Substitutions in a nanobody against an Actinomycetota fibronectin type-III domain-containing protein

Target sequence, possibly one domain of the protein: MLVPPTKPTVALTKSRATISWQFPVGATTPSAFVIERKSGNAWVTVGEVAADKRTFATTVRALGGSAGKSVTVRVVATLGDQRAESPSTTARVPRR

Starting nanobody, numbered sequentially rather than by an antibody scheme: QVQLVESGGGLVQAGGSLRLSCTASGRTSSLASVAWFRQAPGKERDRVSAILWNIDNTWYHDSVKGRFTISRDNAKNTVYLQMNSLKPEDTAVYYCAATTRSGATSASQYDYWGQGTQVTVSS

Backbone model:
Amino acid sequence: MLVPPTKPTVALTKSRATISWQFPVGATTPSAFVIERKSGNAWVTVGEVAADKRTFATTVRALGGSAGKSVTVRVVATLGDQRAESPSTTARVPRR
Amino acid sequence: QVQLVESGGGLVQAGGSLRLSCTASGRTSSLASVAWFRQAPGKERDRVSAILWNIDNTWYHDSVKGRFTISRDNAKNTVYLQMNSLKPEDTAVYYCAATTRSGATSASQYDYWGQGTQVTVSS
């Protein structure tokens, strides 16, 4: 059974974002991690990375963010048709 | 709604290279990602590589990492798979597939498929 990644940490500057997560040693290995941002009531993919990765670098703009606003992200482990979704994290973009 | 046409398959000696092309037409503005799958005889279709349609982000299966490169030419609505250092185990029918779904990673989640192109790597 595929387990979810941990709740991600989100490090933001005015323009850049780094999303980090963990995954238990010895758990079923996913084929990929998918990084998603919340857009309204939906989740939109902003990246897909290999199963050995624990970070994803992107921009505030790619996360739908702007100065003083919040962005919400999650990390999803995938294997075949299985998806295991982390808890979401909301972080506020620094003001300019 | 979306049509995909592959090209570039063929016969090549081990250690050689091939470049596959996949041209998308129709309602391509709604695409989320394009992927290459391959199917060897008696095996399931496996995802080899994927690229997001509107964001520069790529994924590779471990078996091809460092040897294959996926890329996109937005002006031509074309996705490429450059295959270097080919091995006999790379022999398969290669399919281009596309989806409008966010986060698709398995064959069942891809809605549009090309007819496939044969790649044969001789020892």

All structures and binding outcomes here are computed predictions, with no experiment behind them.

1. Problem: The template, meaning the best design so far, is initially the starting nanobody. Its Thr105 rests against target Thr78, while Ile55 grazes target Thr45 and Val46, and Gln109 grazes target Asp81. What consequence does I55L+T105H+Q109H have for predicted binding? Solution: Predicted binding weakens. The complex cannot be modelled reliably, so no contacts explain the loss, and the template stays.

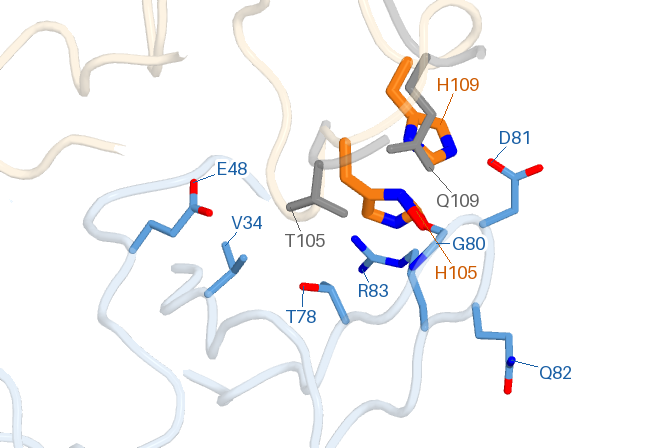
T105H and Q109H near target Thr78, Gly80 and Asp81, with old side chains gray, new ones orange and target residues blue. These views use one predicted model apiece and draw its polar contacts as dashes; the description keeps to bonds found in a majority of the models.

2. Problem: In the binder's CDR3 loop, Ser102 hydrogen-bonds to target Thr45, Thr105 meets target Thr78, and Ser108 hydrogen-bonds to target Asp81. With S102R+T105S+S108T, is the binder expected to become less sticky? Solution: Yes, less sticky in the prediction, with no dependable placement. Arginine may be too long for serine's niche, though its effect is not isolated.

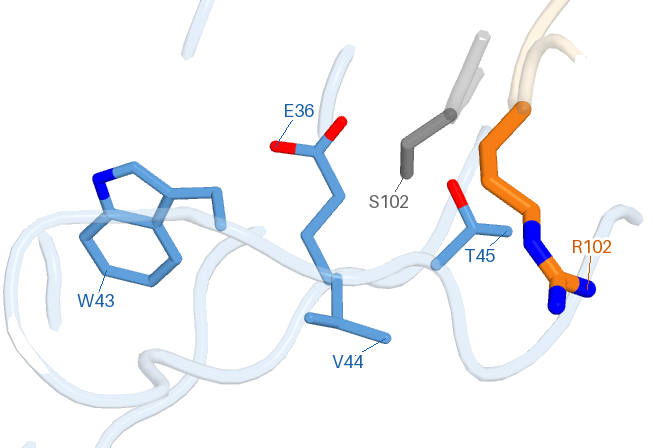
S102R beside target Glu36, Trp43 and Thr45.

3. Problem: Binder Gly103 bonds through its backbone to target Thr45, Ser106 touches target Gly80 and bonds to Asp81, and binder Ile55 makes only glancing contact. Assume I55G+G103R+S106T is introduced. Is binding predicted to drop? Solution: Yes, it is predicted to drop, and the binding arrangement becomes uncertain. Crowding by arginine where glycine has no side chain is one possible cause.

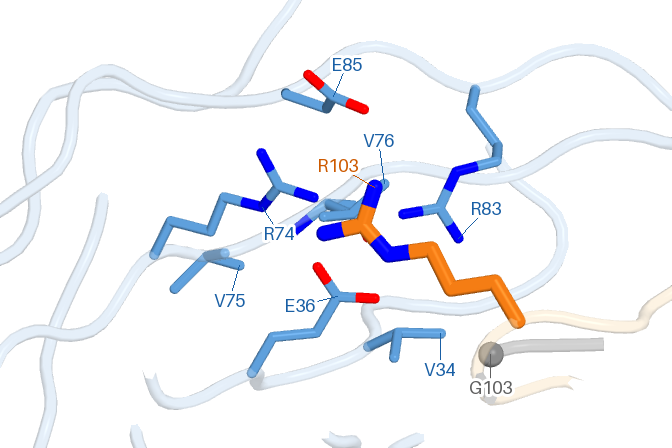
G103R laid onto the template's pose, near target Val34, Val76 and Arg83.

4. Problem: Ser33, in the binder's CDR1, has no persistent contact with the target. Is the S33R variant predicted to bind more strongly or more weakly than the template? Solution: More weakly, and no trustworthy model of the complex emerges. The contacts do not explain this, but even a position without a partner can evidently matter.

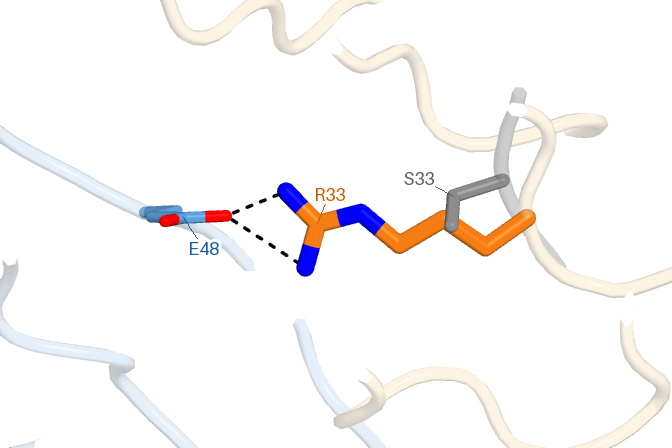
S33R with target Glu48.

5. Problem: Binder Leu52 and Ser102 both meet target Thr45, while binder Asn57 lies against target Gly47 and Glu48, bonding to the latter's backbone. Does L52Y+N57L+S102N make this a weaker binder in the model? Solution: Yes, a weaker predicted binder, without a settled position. Leucine's side chain cannot form asparagine's hydrogen bond, and the two enlarged residues might crowd target Thr45.

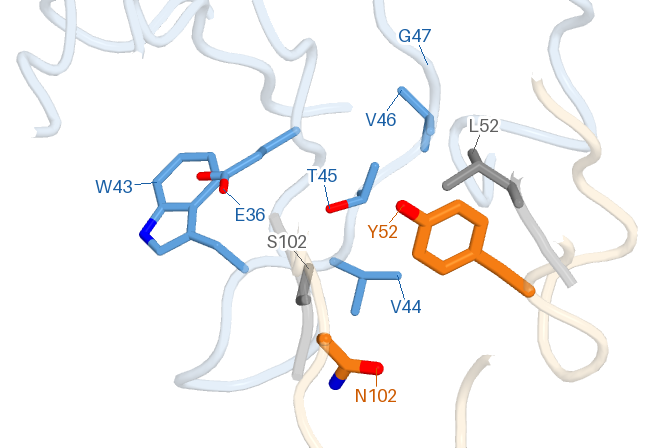
S102N and L52Y around target Glu36, Thr45 and Val46.

6. Problem: I55V+G103P+S106V alters the binder's lightly touching Ile55, along with Gly103 and Ser106, which bond to target Thr45 and Asp81 respectively. Compared with the template, has predicted binding improved? Solution: No, it has declined, and the docking is unreliable. Proline lacks a backbone NH and valine lacks a hydroxyl, so lost hydrogen bonding could contribute.

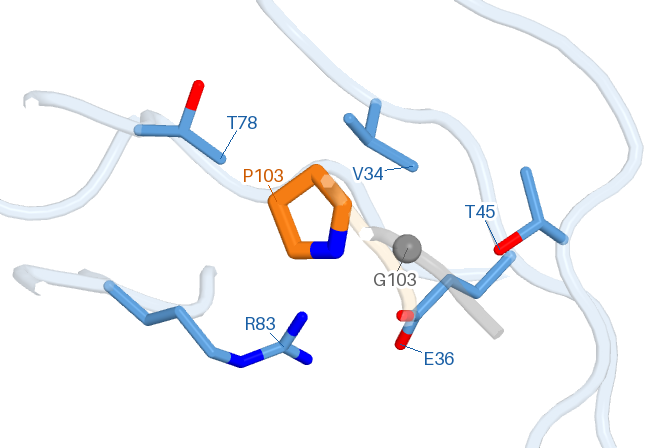
G103P among target Val34, Thr45 and Thr78.

7. Problem: Binder Thr58 skims target Glu48, Gly103 bonds to target Thr45, and Thr105 leans on target Thr78. What does T58S+G103A+T105S do to predicted binding? Solution: It becomes far stronger, and this design becomes the template. Ala103 keeps the backbone bond and adds packing on target Val34, Ser105 bonds to the backbone of target Gly80, and Ser102 gains a bond to target Glu36. Ser58 still only skims the target. A methyl group plausibly suits the nonpolar valine, and a small hydroxyl the exposed loop backbone, but no substitution can be credited alone.

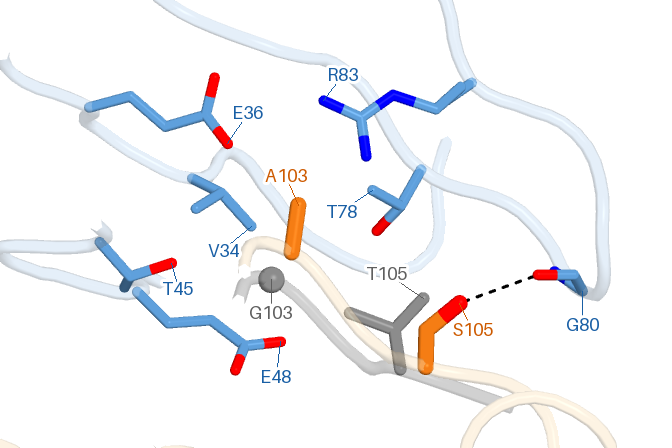
G103A and T105S with target Val34, Thr45, Thr78 and Gly80.

8. Problem: Trp59, in the binder's CDR2, covers target Ser31, Ala32, Glu48 and Val49 and bonds to the Ser31 backbone. With W59H, is the binder expected to become less sticky? Solution: Yes, far less sticky in the prediction, and it finds no convincing placement. Histidine can donate a hydrogen bond, but its small ring probably cannot span both target strands.

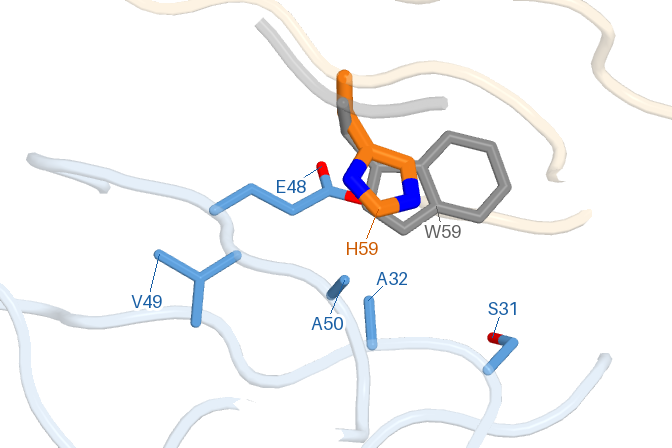
W59H beside target Ser31, Ala32, Glu48 and Val49.

9. Problem: Binder Asn57 sits on target Gly47 and bonds to the Glu48 backbone. Assume N57S is introduced. Is binding predicted to drop? Solution: Yes, it is predicted to drop sharply. Ser57 still makes the hydrogen bond but no longer packs against target Gly47. This suggests that asparagine's fit along the strand matters in addition to its polar bond.

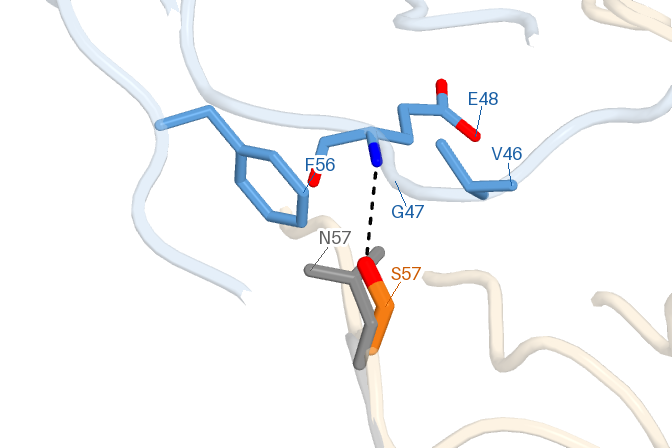
N57S next to target Gly47 and Glu48.

10. Problem: Binder Ser108 hydrogen-bonds to target Asp81. Is the S108P variant a stronger or weaker predicted binder than the template? Solution: Weaker. Pro108 only brushes the aspartate. Proline has no donor to offer a carboxylate, so the missing bond is the likely cost.

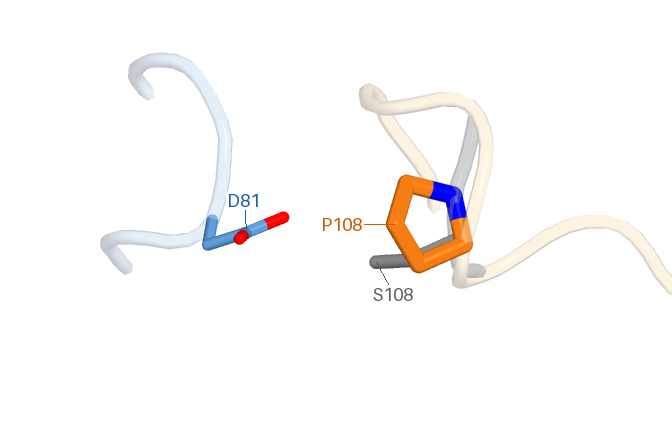
S108P with target Asp81.

11. Problem: In this template, Ile55 packs against target Val46, Asn57 engages target Gly47 and Glu48, and Trp59 bridges the target strands carrying Ser31 and Glu48. Does I55V+N57E+W59F make a weaker binder in the model? Solution: Yes, a far weaker predicted binder, with no reliable geometry. Phenylalanine lacks tryptophan's NH, and Glu57 may repel target Glu48, although these effects cannot be separated.

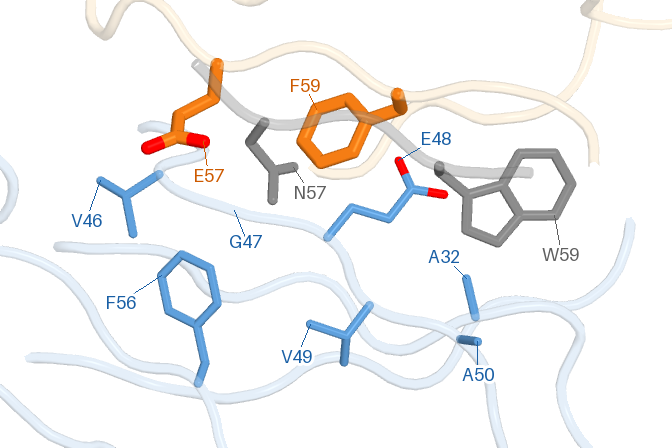
W59F and N57E near target Ala32, Gly47 and Glu48.

12. Problem: W59Y puts another aromatic residue in place of the binder tryptophan that bonds to target Ser31 and covers its surroundings. Has predicted binding improved over the template? Solution: No, it has declined greatly, and the complex is poorly defined. Taken with the histidine result, this suggests that a ring bearing a donor is insufficient without indole's size and geometry.

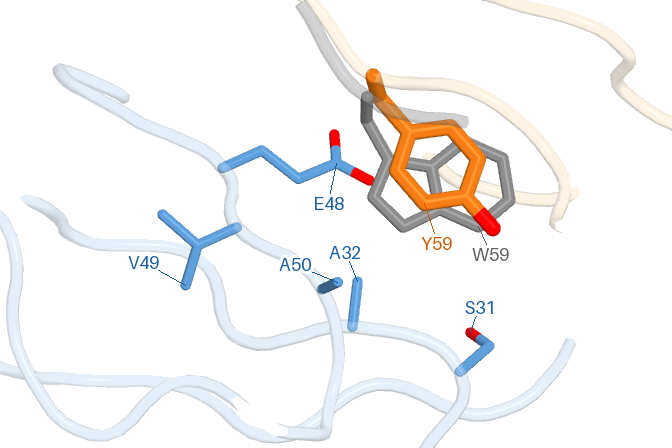
W59Y beside target Ser31, Ala32 and Glu48.

13. Problem: Binder Ala103 touches target Val34 and bonds through its backbone to target Thr45. What consequence does A103T have for predicted binding? Solution: It becomes much weaker, leaving no dependable model of the contacts. Threonine branches close to the backbone and probably overfills a space that accepts a methyl group.

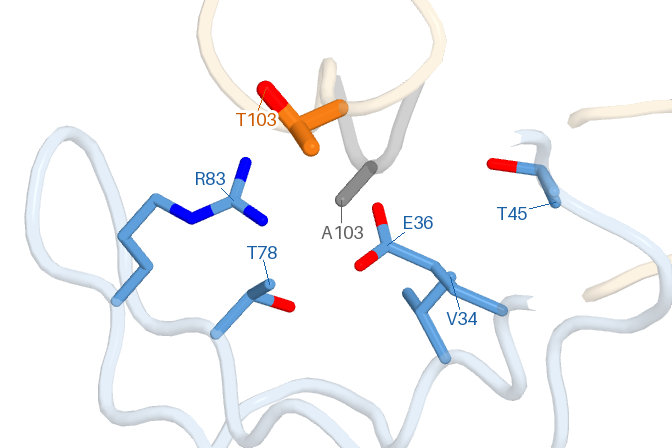
A103T laid onto the template's pose, among target Val34, Thr45 and Thr78.

14. Problem: Binder Ser106 lies against target Gly80 and Asp81 and bonds to the latter. With S106D, is the binder expected to become less sticky? Solution: Yes, less sticky as modelled. Asp106 keeps the packing, but neither it nor binder Ser108 bonds to target Asp81. Repulsion between the neighboring carboxylates is a reasonable explanation.

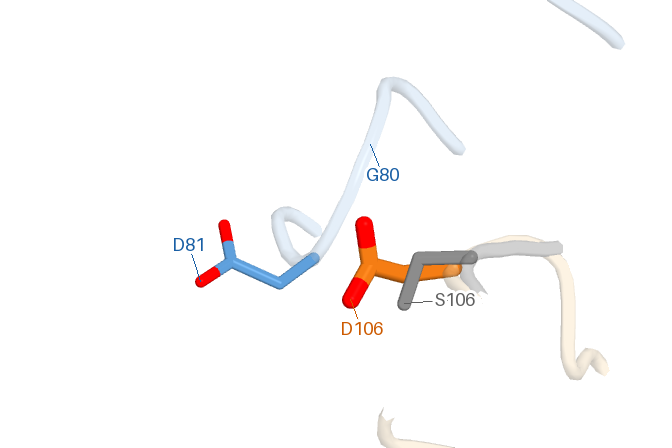
S106D against target Gly80 and Asp81.

15. Problem: Binder Ser102 bonds to target Glu36 and Thr45, Ser108 bonds to target Asp81, and Ser58 hardly reaches target Glu48. Assume S58T+S102A+S108P is introduced. Is binding predicted to drop? Solution: Yes, it is predicted to drop steeply, with the binder's position unresolved. S108P alone costs less, so the other substitutions appear to add harm, most plausibly by removing the Ser102 hydroxyl.

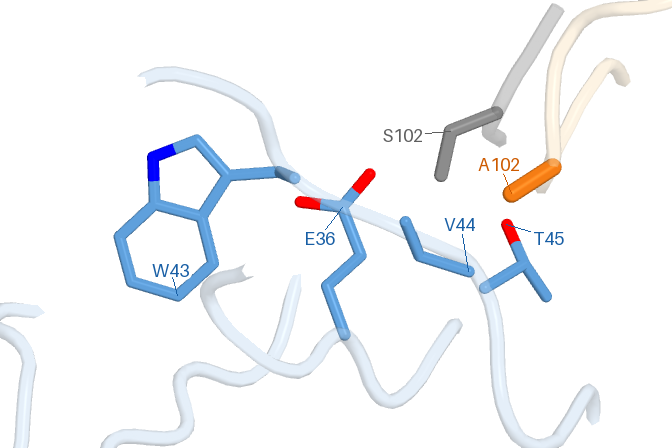
S102A laid onto the template's pose, near target Glu36 and Thr45.

16. Problem: Binder Leu52 rests on target Thr45 and Val46, Ser102 bonds to target Glu36 and Thr45, and Ser105 bonds to target Gly80. Is L52Y+S102D+S105H a stronger or weaker predicted binder than the template? Solution: Far weaker, and no credible arrangement emerges. Asp102 would bring negative charge toward target Glu36, though either new ring could also interfere.

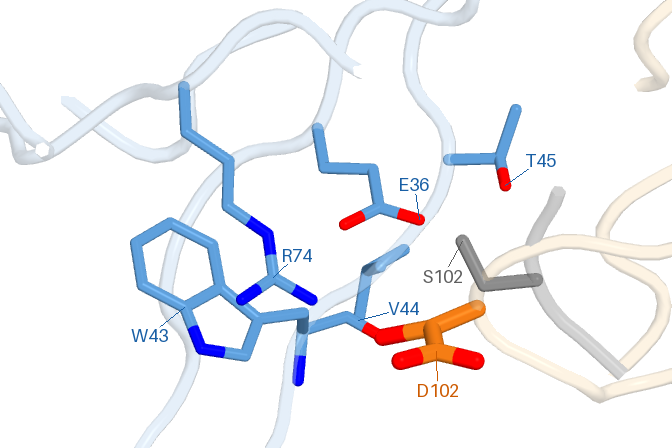
S102D with target Glu36, Thr45 and Arg74.

17. Problem: Binder Ala104 has only marginal contact with target Glu48. Does A104V make this a weaker binder in the model? Solution: Not weaker; it is predicted to be stronger, in fact, and becomes the template. Val104 itself remains marginal, but neighboring Ala103 gains packing on target Val76 while losing its backbone bond to target Thr45. The benefit seems indirect, perhaps because valine shifts the loop toward a nonpolar patch.

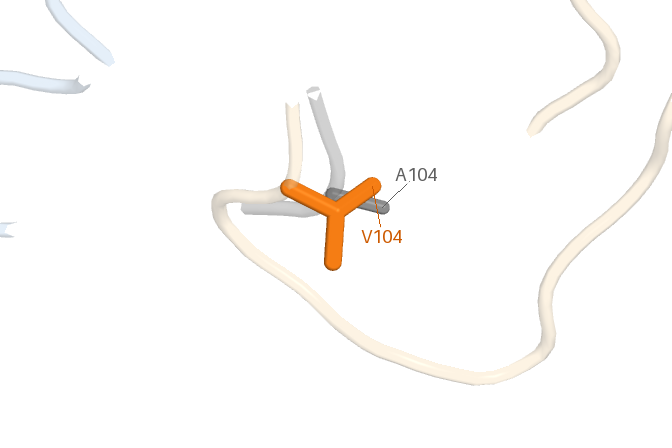
A104V, with no target residue close enough to be drawn.

18. Problem: In the new template, Ser106 still touches target Gly80 and Asp81 and bonds to the aspartate. Has the S106A version improved predicted binding? Solution: No, it is about on a par, and the template stays. Ala106 keeps the packing and forms a backbone-to-backbone bond with target Gly80, while binder positions 106 and 108 both lose their bonds to target Asp81. The gain and losses may roughly cancel.

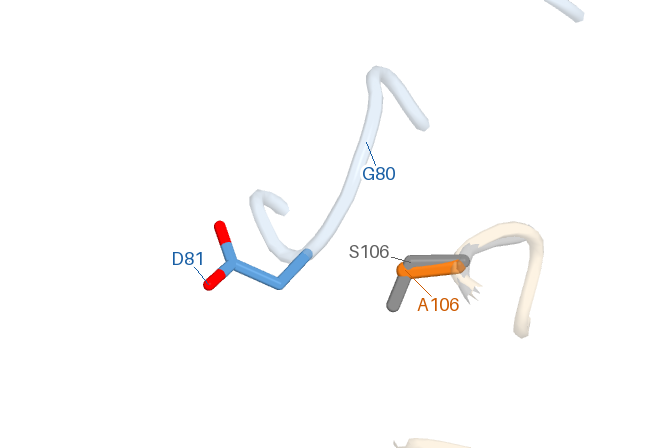
S106A beside target Gly80 and Asp81.

19. Problem: S106G removes the side chain of binder Ser106, the residue that sits against target Gly80 and bonds to Asp81. What consequence does this have for predicted binding? Solution: It becomes stronger, and the substitution is kept. Gly106 makes the same backbone bond to target Gly80 as alanine does, but here Ser108 retains its bond to target Asp81. Binder Gln109 now packs against that aspartate and bonds to its backbone, and the Ala103 backbone bonds to target Arg83. Glycine's small size and flexibility probably let the two loops settle together.

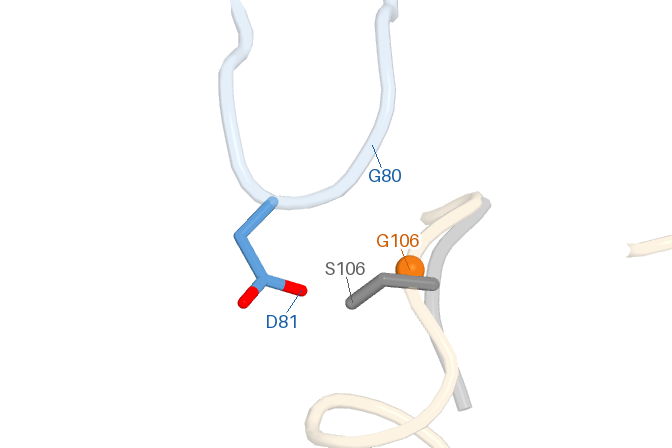
S106G beside target Gly80 and Asp81.

The best design overall carries T58S+G103A+A104V+T105S+S106G. It is predicted to bind far better than the starting nanobody, and its interface is modelled with confidence.

Final sequence: QVQLVESGGGLVQAGGSLRLSCTASGRTSSLASVAWFRQAPGKERDRVSAILWNIDNSWYHDSVKGRFTISRDNAKNTVYLQMNSLKPEDTAVYYCAATTRSAVSGASQYDYWGQGTQVTVSS

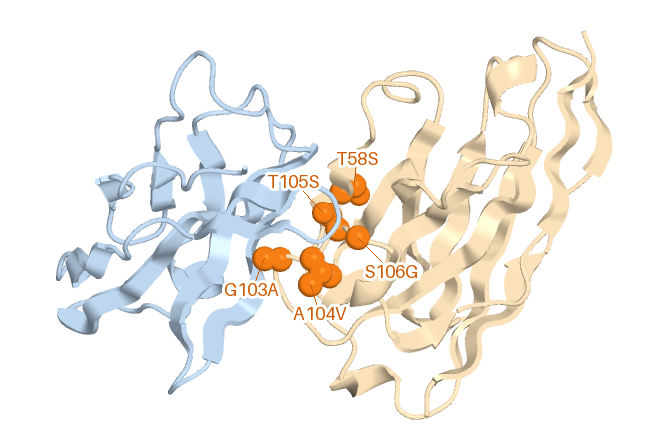
The whole final complex, with the target pale blue, the binder pale orange and side chains that differ from the start as orange spheres.

Along the target's strands, the predictions favor keeping the binder's original contacts. Trp59 covers target Ser31, Ala32 and Glu48, and neither histidine nor tyrosine replaces it. Asn57 supplies both a hydrogen bond and packing at target Gly47 and Glu48, where serine supplies only the bond. Nonpolar Leu52 and Ile55 lie along target Thr45 to Gly47, and framework Arg47 forms a salt bridge with target Glu48, although none of these binder residues is tested alone.

In CDR3, the predictions favor mostly small residues: serine at 102 for target Glu36 and Thr45, alanine at 103 for target Val34 and Val76, and valine at 104, apparently as indirect support. Binder Ser105 and Gly106 bond to the backbone of target Gly80, while Ser108 and Gln109 give target Asp81 neutral polar partners. The predictions disfavor threonine at 103, a negative charge at 106, proline at 108 and arginine at 33. Other bulky residues at 103 and replacements for Ser102 also look unpromising, though that evidence comes only from combined substitutions.